Researcher: How can a small binder hold a site that combines a strand's polar backbone with greasy side chains and nearby charges? The target is an Asp23/Gls24 family envelope stress response protein from Eubacteriales.

Its sequence is: MSFANNNGIVQISDDVLVAIVQTATMEIDGVYSINSNLASEIIGRFGKKTAFKGINIFNEENKLIININLSIKQNYKILEVCENVQNKVKTAIENMTGLDIDKININVVSIELDKNKNLDKKED

The starting 72-residue minibinder is: SSPLEEMERKVEEIVEEEGDEEEIEEILEFVQLILEQMEEIENSPNPWGITFSPKLKKFFLRILRLLKKYLN

Co-folded model of the target and the binder:
Amino acid sequence: MSFANNNGIVQISDDVLVAIVQTATMEIDGVYSINSNLASEIIGRFGKKTAFKGINIFNEENKLIININLSIKQNYKILEVCENVQNKVKTAIENMTGLDIDKININVVSIELDKNKNLDKKED
Amino acid sequence: SSPLEEMERKVEEIVEEEGDEEEIEEILEFVQLILEQMEEIENSPNPWGITFSPKLKKFFLRILRLLKKYLN
């Protein structure tokens, strides 16, 4: 991903940006997983950016727009989890890269239930 | 898909069979809490950048409707 200044172009790997976002997101209590609408192996085969697994990063006018698809654990407040993710991701990207972030959008795709695993063990 | 499908089956079993009323109340409270949080976030004048997939919202609305029929 390329950013312009008076002296030329600064390039930062999309894989690095995705890895930072993924790591920061998974550190937040209440995040179950990061979900993709597309199969990750298909994205990797076509050589598209590694924005699979529910993370998309765009450069718009030298600012980042970050989209994250989340599954959230049962018994966590959705707003609190999402805000914690936004704050952690913003801090991680800005500290490690110095890039400006325009916005971090979160799409909640699932709420994961803990009781189902206990029932599965009972049947085994 | 699997956790939501399992929750739906559990609700249908309780509704069709002699389910425990306490268990039904727990599920109802959970579903209502999730829907209240979704509504609070969606009714905000977009200060948060948080959305919910339409599939997820429809699922919880369907479960709520099913439980209300049973309790009426």

Modeller: It has to replace the hydrogen bonds water supplies while covering the nonpolar surface. All structures and binding effects here are computed, not measured. Residues are the binder's unless I assign them to the target.

Researcher: What does L to A at position 56 do?

Modeller: Predicted binding is much weaker. L56, in helix 3, rests against target V108, S110 and I111, and the mutant has no reliable placement. Alanine is probably too short to cover that patch.

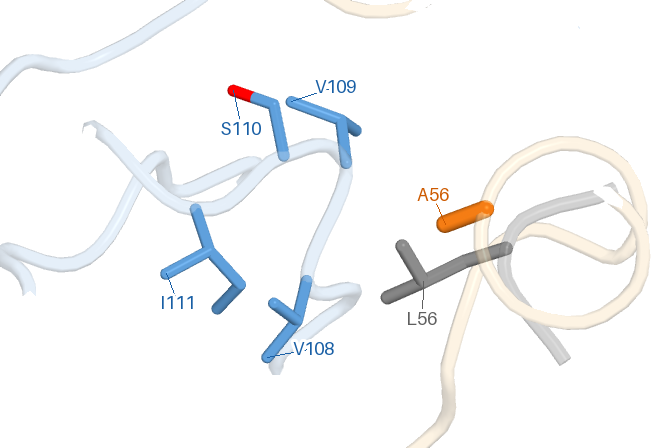
L to A at position 56 beside target V108, S110 and I111, with the old side chain gray, the new orange and target residues blue. Here and below, any dashes link polar atoms that lie close in one sampled model; the text goes by what most predictions agree on, which may be fewer bonds.

Researcher: And W to H at position 48?

Modeller: Computed binding hardly moves, so the starting design remains the current lead. This loop residue keeps its backbone hydrogen bond to target Q86, which needs no particular side chain, and histidine adds contact with target L79.

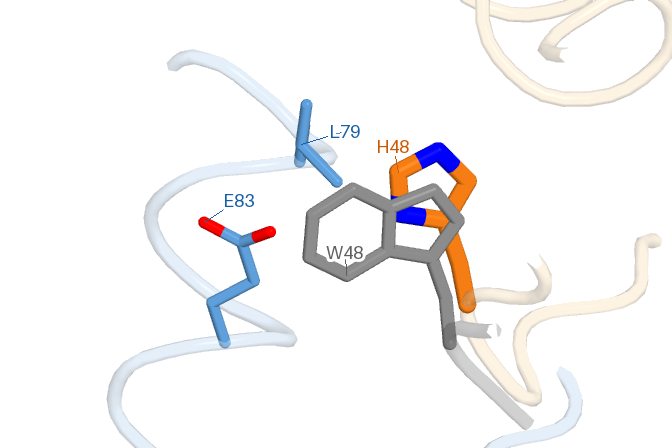
W to H at position 48, near target L79 and E83.

Researcher: What about L to T at position 4, E to A at 6, F to W at 30 and F to Y at 60?

Modeller: The calculation disfavors it. Positions 30 and 56 lose contact with target I111, and Y60 only grazes it. Uncovering that hydrophobic side chain may be the cost, though no substitution is isolated.

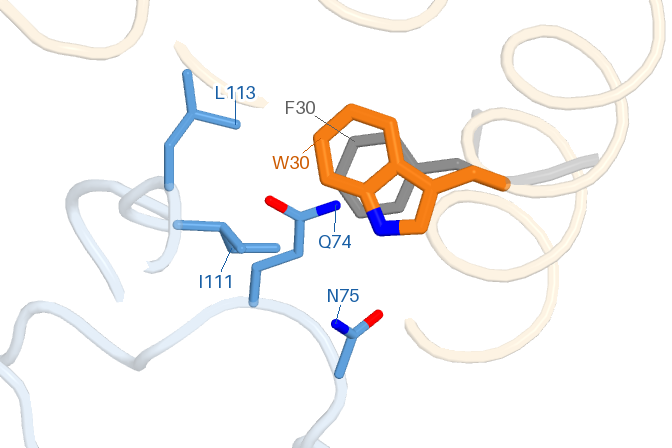
F to W at position 30, near target Q74, I111 and L113.

Researcher: Take P to K at position 3, I to Q at 50, T to E at 51 and F to K at 52.

Modeller: That mutant is far less likely to bind, by the model, and finds no convincing pose. In the binder's strand, I50 covers target C82, and F52 covers target I78 and V108. Polar replacements plausibly suit this greasy surface poorly.

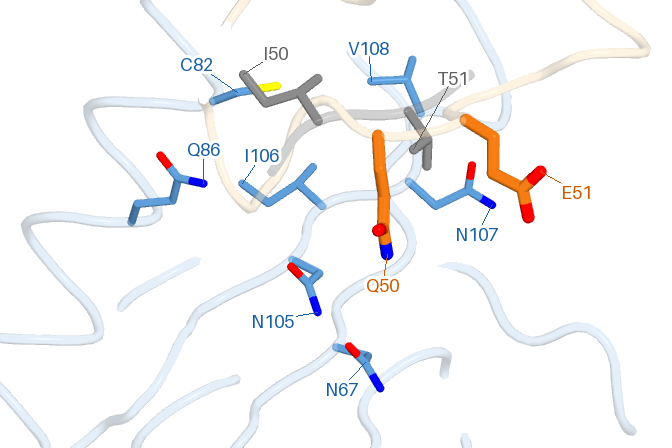
T to E at position 51 and I to Q at 50, overlaid on the earlier pose near target C82, I106 and N107.

Researcher: How about E to L at position 6, M to I at 7, I to D at 34 and Q to S at 37?

Modeller: Computed binding drops sharply, leaving no dependable pose. From helix 2, I34 and Q37 normally touch target I78, and Q37 hydrogen-bonds to its backbone. Aspartate may be costly to bury there, and serine too short to reach.

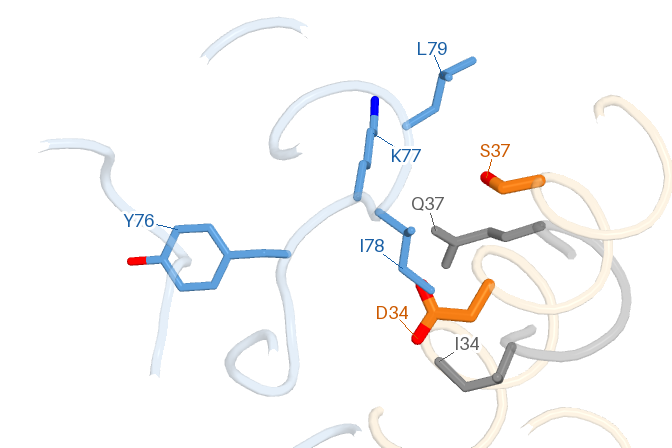
Q to S at position 37 and I to D at 34, near target K77 and I78.

Researcher: And P to F at position 3, M to E at 7, I to V at 34 and L to R at 61?

Modeller: These are predicted to weaken binding greatly. Positions 3 and 7 still meet target E112 and L113, while position 34 trades target I78 for I111. The contacts explain little, although a charge against target L113 could contribute.

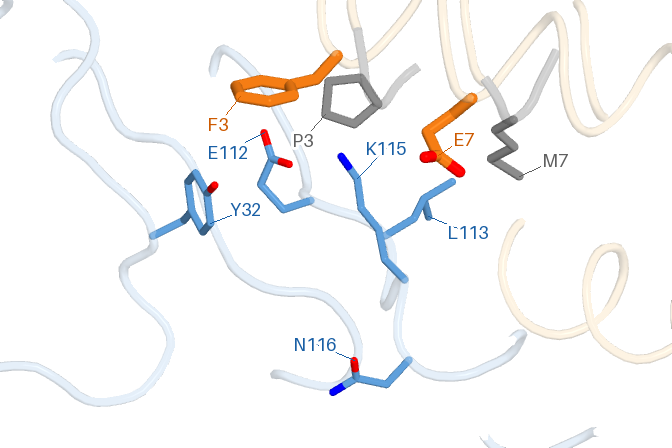
P to F at position 3 and M to E at 7, near target E112 and L113.

Researcher: What happens with T to A at position 51?

Modeller: Predicted binding is about the same, and threonine stays. The hydrogen bond to target N107 disappears, but backbone pairing with target I106 and V108 survives, suggesting that the backbone matters more here.

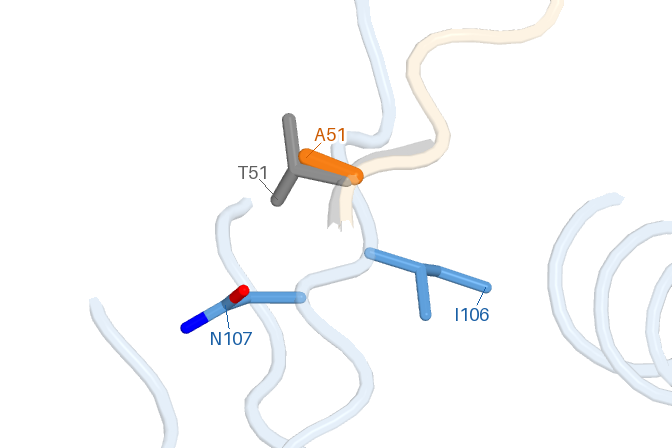
T to A at position 51, beside target I106 and N107.

Researcher: And P to S at position 3?

Modeller: Computed binding goes up, making this the current lead. Proline, in helix 1, simply leans on target E112. Serine hydrogen-bonds to it and to the backbone of target L113, against which both S3 and L4 now settle. These gains apparently outweigh L56 losing contact with target I111.

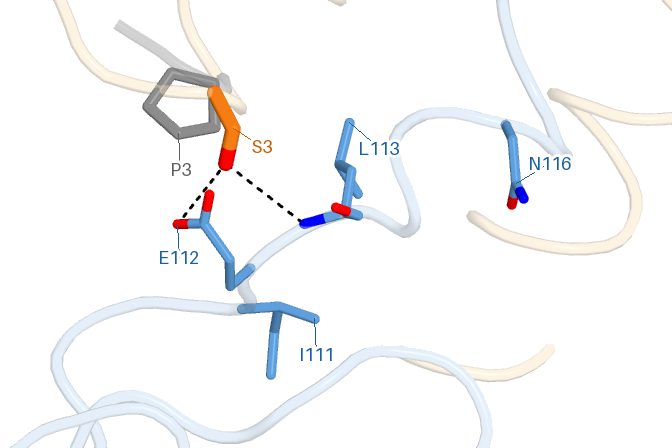
P to S at position 3, beside target E112 and L113.

Researcher: What of S to R at position 3, R to Q at 9, I to A at 34 and L to I at 56?

Modeller: The calculation strongly disfavors them. R3 forms a salt bridge with target E112, but the pose shifts, and both serine's hydrogen bond and L4's contact to target L113 vanish. The charge pair seemingly cannot compensate for the combined changes.

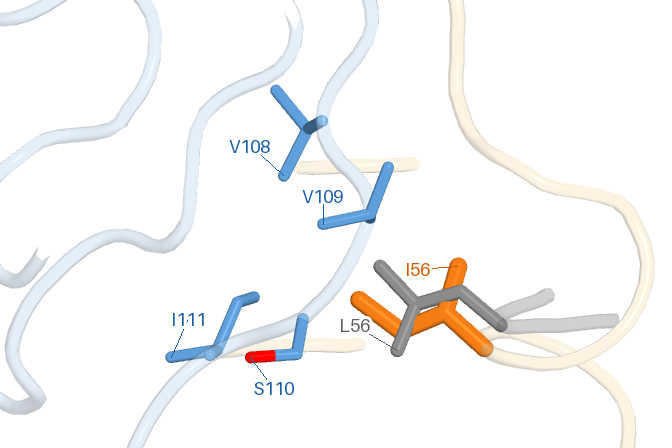
L to I at position 56, near target V108, S110 and I111.

Researcher: How does L to E at position 4 fare?

Modeller: Predicted binding is weaker. Glutamate gives up leucine's contact with target L113, probably because a carboxylate is a poor partner for hydrocarbon. W48 also loses its hydrogen bond to target Q86 and meets target K103 and I104.

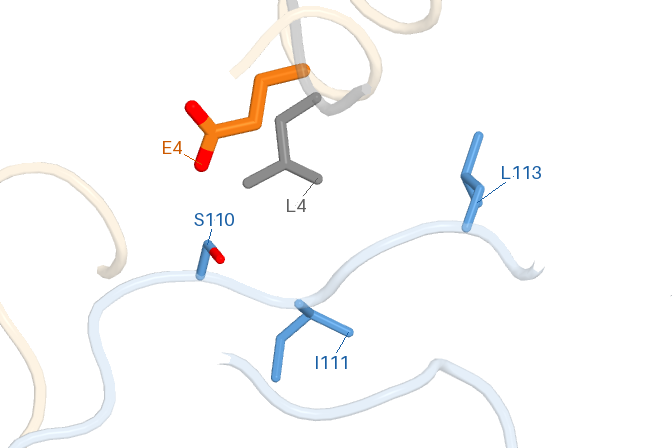
L to E at position 4, near target I111 and L113.

Researcher: Consider R to F at position 9, E to D at 23, F to M at 30 and I to P at 34.

Modeller: Computed binding falls steeply. F30 spans target Q74, I111 and L113, whereas methionine retains only the first. Proline may also distort helix 2, but the effects cannot be separated.

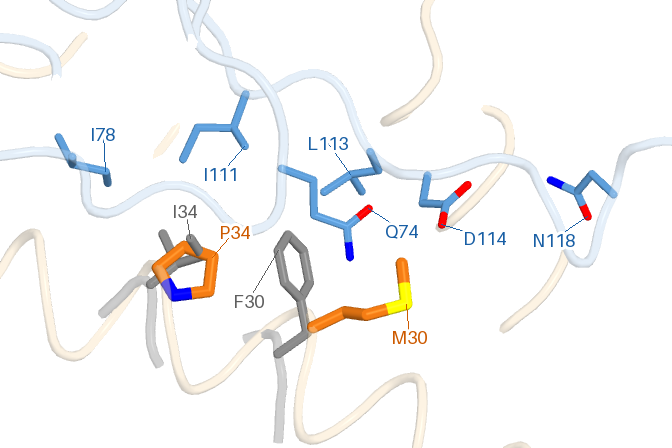
F to M at position 30 and I to P at 34, near target Q74, I111 and L113.

Researcher: And S to T at position 1, E to D at 6, K to H at 10 and I to F at 50?

Modeller: By the model, binding is far less likely. Yet D6 gains a salt bridge to target K115, and F50 extends beyond target C82 to target L79, E83 and I106. The ring may be too bulky, though it is not tested alone.

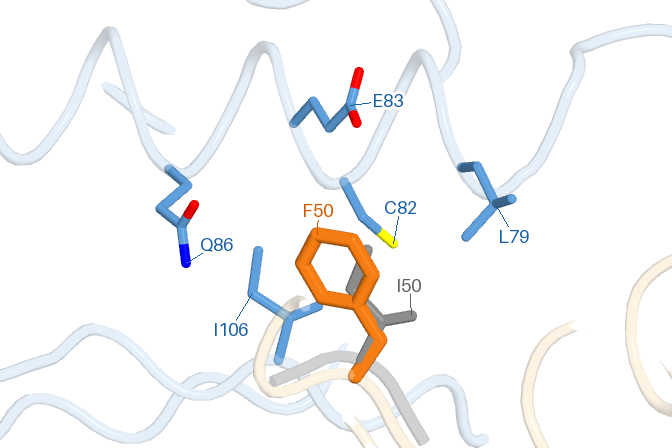
I to F at position 50, among target L79, C82, E83 and I106.

Researcher: What about F to Y at position 52?

Modeller: Predicted binding is essentially unchanged, so phenylalanine stays. Tyrosine leaves target I78 and only brushes target N107 and V108. New contacts may compensate: E40 and I50 reach target L79, and I50 also meets target Q86.

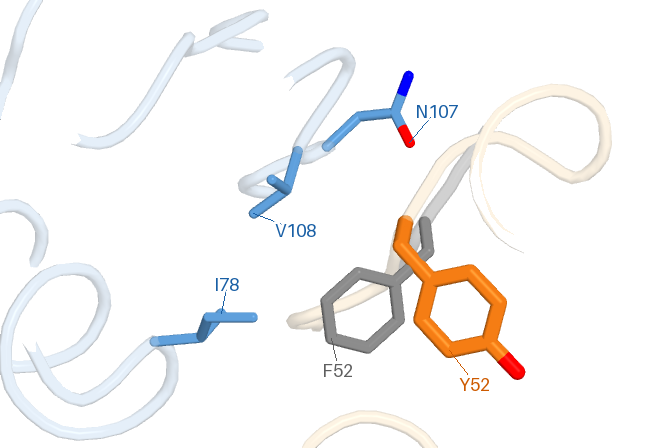
F to Y at position 52, near target I78, N107 and V108.

Researcher: Take E to Q at position 26, Q to N at 37, F to S at 52 and L to F at 56.

Modeller: This mutant is heavily disfavored by the calculation and cannot be placed with confidence. Asparagine may fall short of the target I78 backbone, serine removes the ring covering target I78 and V108, and F56 may crowd the target's strand.

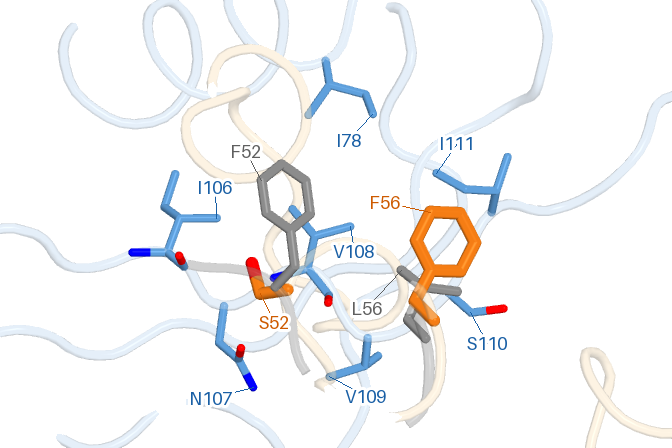
L to F at position 56 and F to S at 52, overlaid on the earlier pose near target I78, V108 and S110.

Researcher: And I to W at position 50?

Modeller: It is predicted to weaken binding greatly. Tryptophan touches target L79, E83, Q86 and I106 but leaves target C82. Hydrogen bonds from S3 to target E112 and W48 to target Q86 also go. As with phenylalanine, excess bulk is a plausible cause.

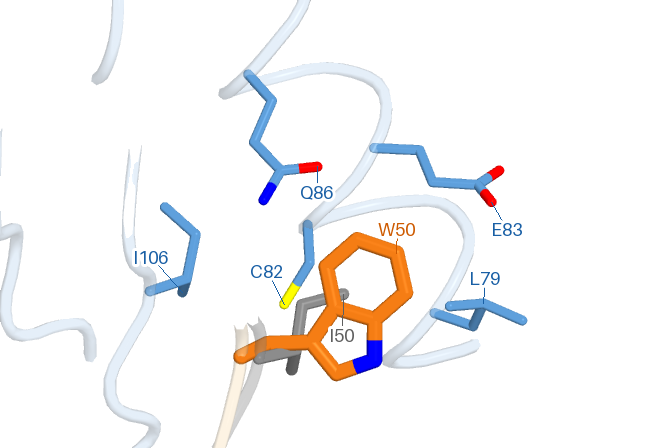
I to W at position 50, among target L79, C82, E83 and Q86.

Researcher: How about S to N at position 2, Q to E at 32, W to Q at 48 and L to M at 66?

Modeller: Predicted binding is stronger, and all four substitutions join the current lead. Q48 keeps the backbone hydrogen bond to target Q86 while shedding tryptophan's contact with target L79. The others make no lasting target contact, so the contacts leave the gain unexplained.

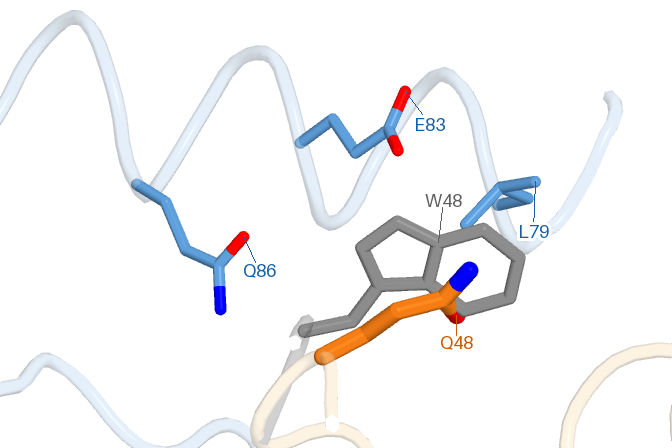
W to Q at position 48, near target L79, E83 and Q86.

Researcher: What does K to R at position 55 do?

Modeller: Computed binding holds level, and lysine stays. Both side chains are positive, and neither steadily engages the target from this spot in helix 3.

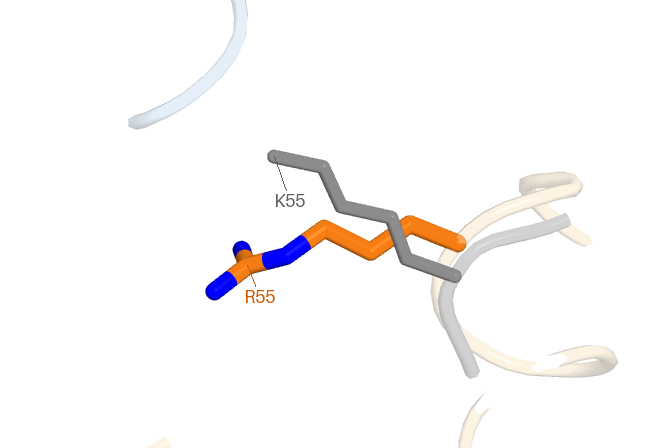
K to R at position 55, with no target residue close enough to draw.

Researcher: Which design comes out best overall?

Modeller: The current lead, carrying N2, S3, E32, Q48 and M66. Its predicted binding is much stronger than the starting design's, and its interface is modelled with confidence.

Its sequence is: SNSLEEMERKVEEIVEEEGDEEEIEEILEFVELILEQMEEIENSPNPQGITFSPKLKKFFLRILRMLKKYLN

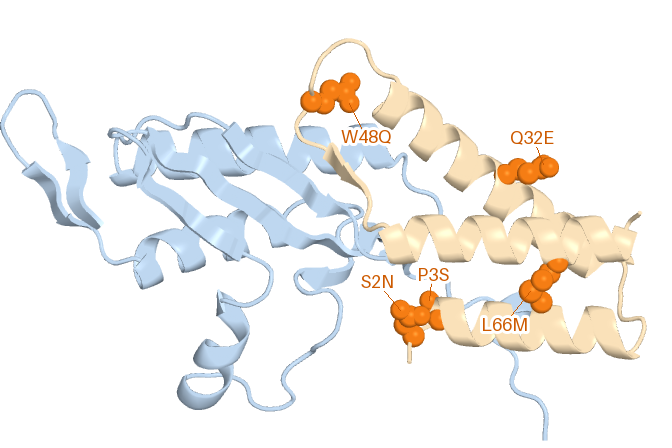
The final complex, with the target pale blue, the binder pale orange and side chains that differ from the start as orange spheres.

Researcher: So what does this target want from a binder?

Modeller: The predictions favor backbone pairing from G49, T51 and S53 to target I106 and V108, flanked by hydrophobic side chains of suitable size: isoleucine at 50 against target C82, an aromatic ring at 52 and leucine at 56. Near target E112 and L113, they favor a small hydrogen-bonding serine at 3 and a nonpolar leucine at 4. They also support keeping F30 and F60 over target I111 and Q37 at the target I78 backbone, though that evidence comes from combined substitutions.

Positions 48, 51 and 55 tolerate the single substitutions tried. The calculations disfavor large rings at 50, alanine at 56, negative charge at 4 and replacing the strand's hydrophobic residues with polar ones. Extra contacts or a new salt bridge do not guarantee stronger predicted binding.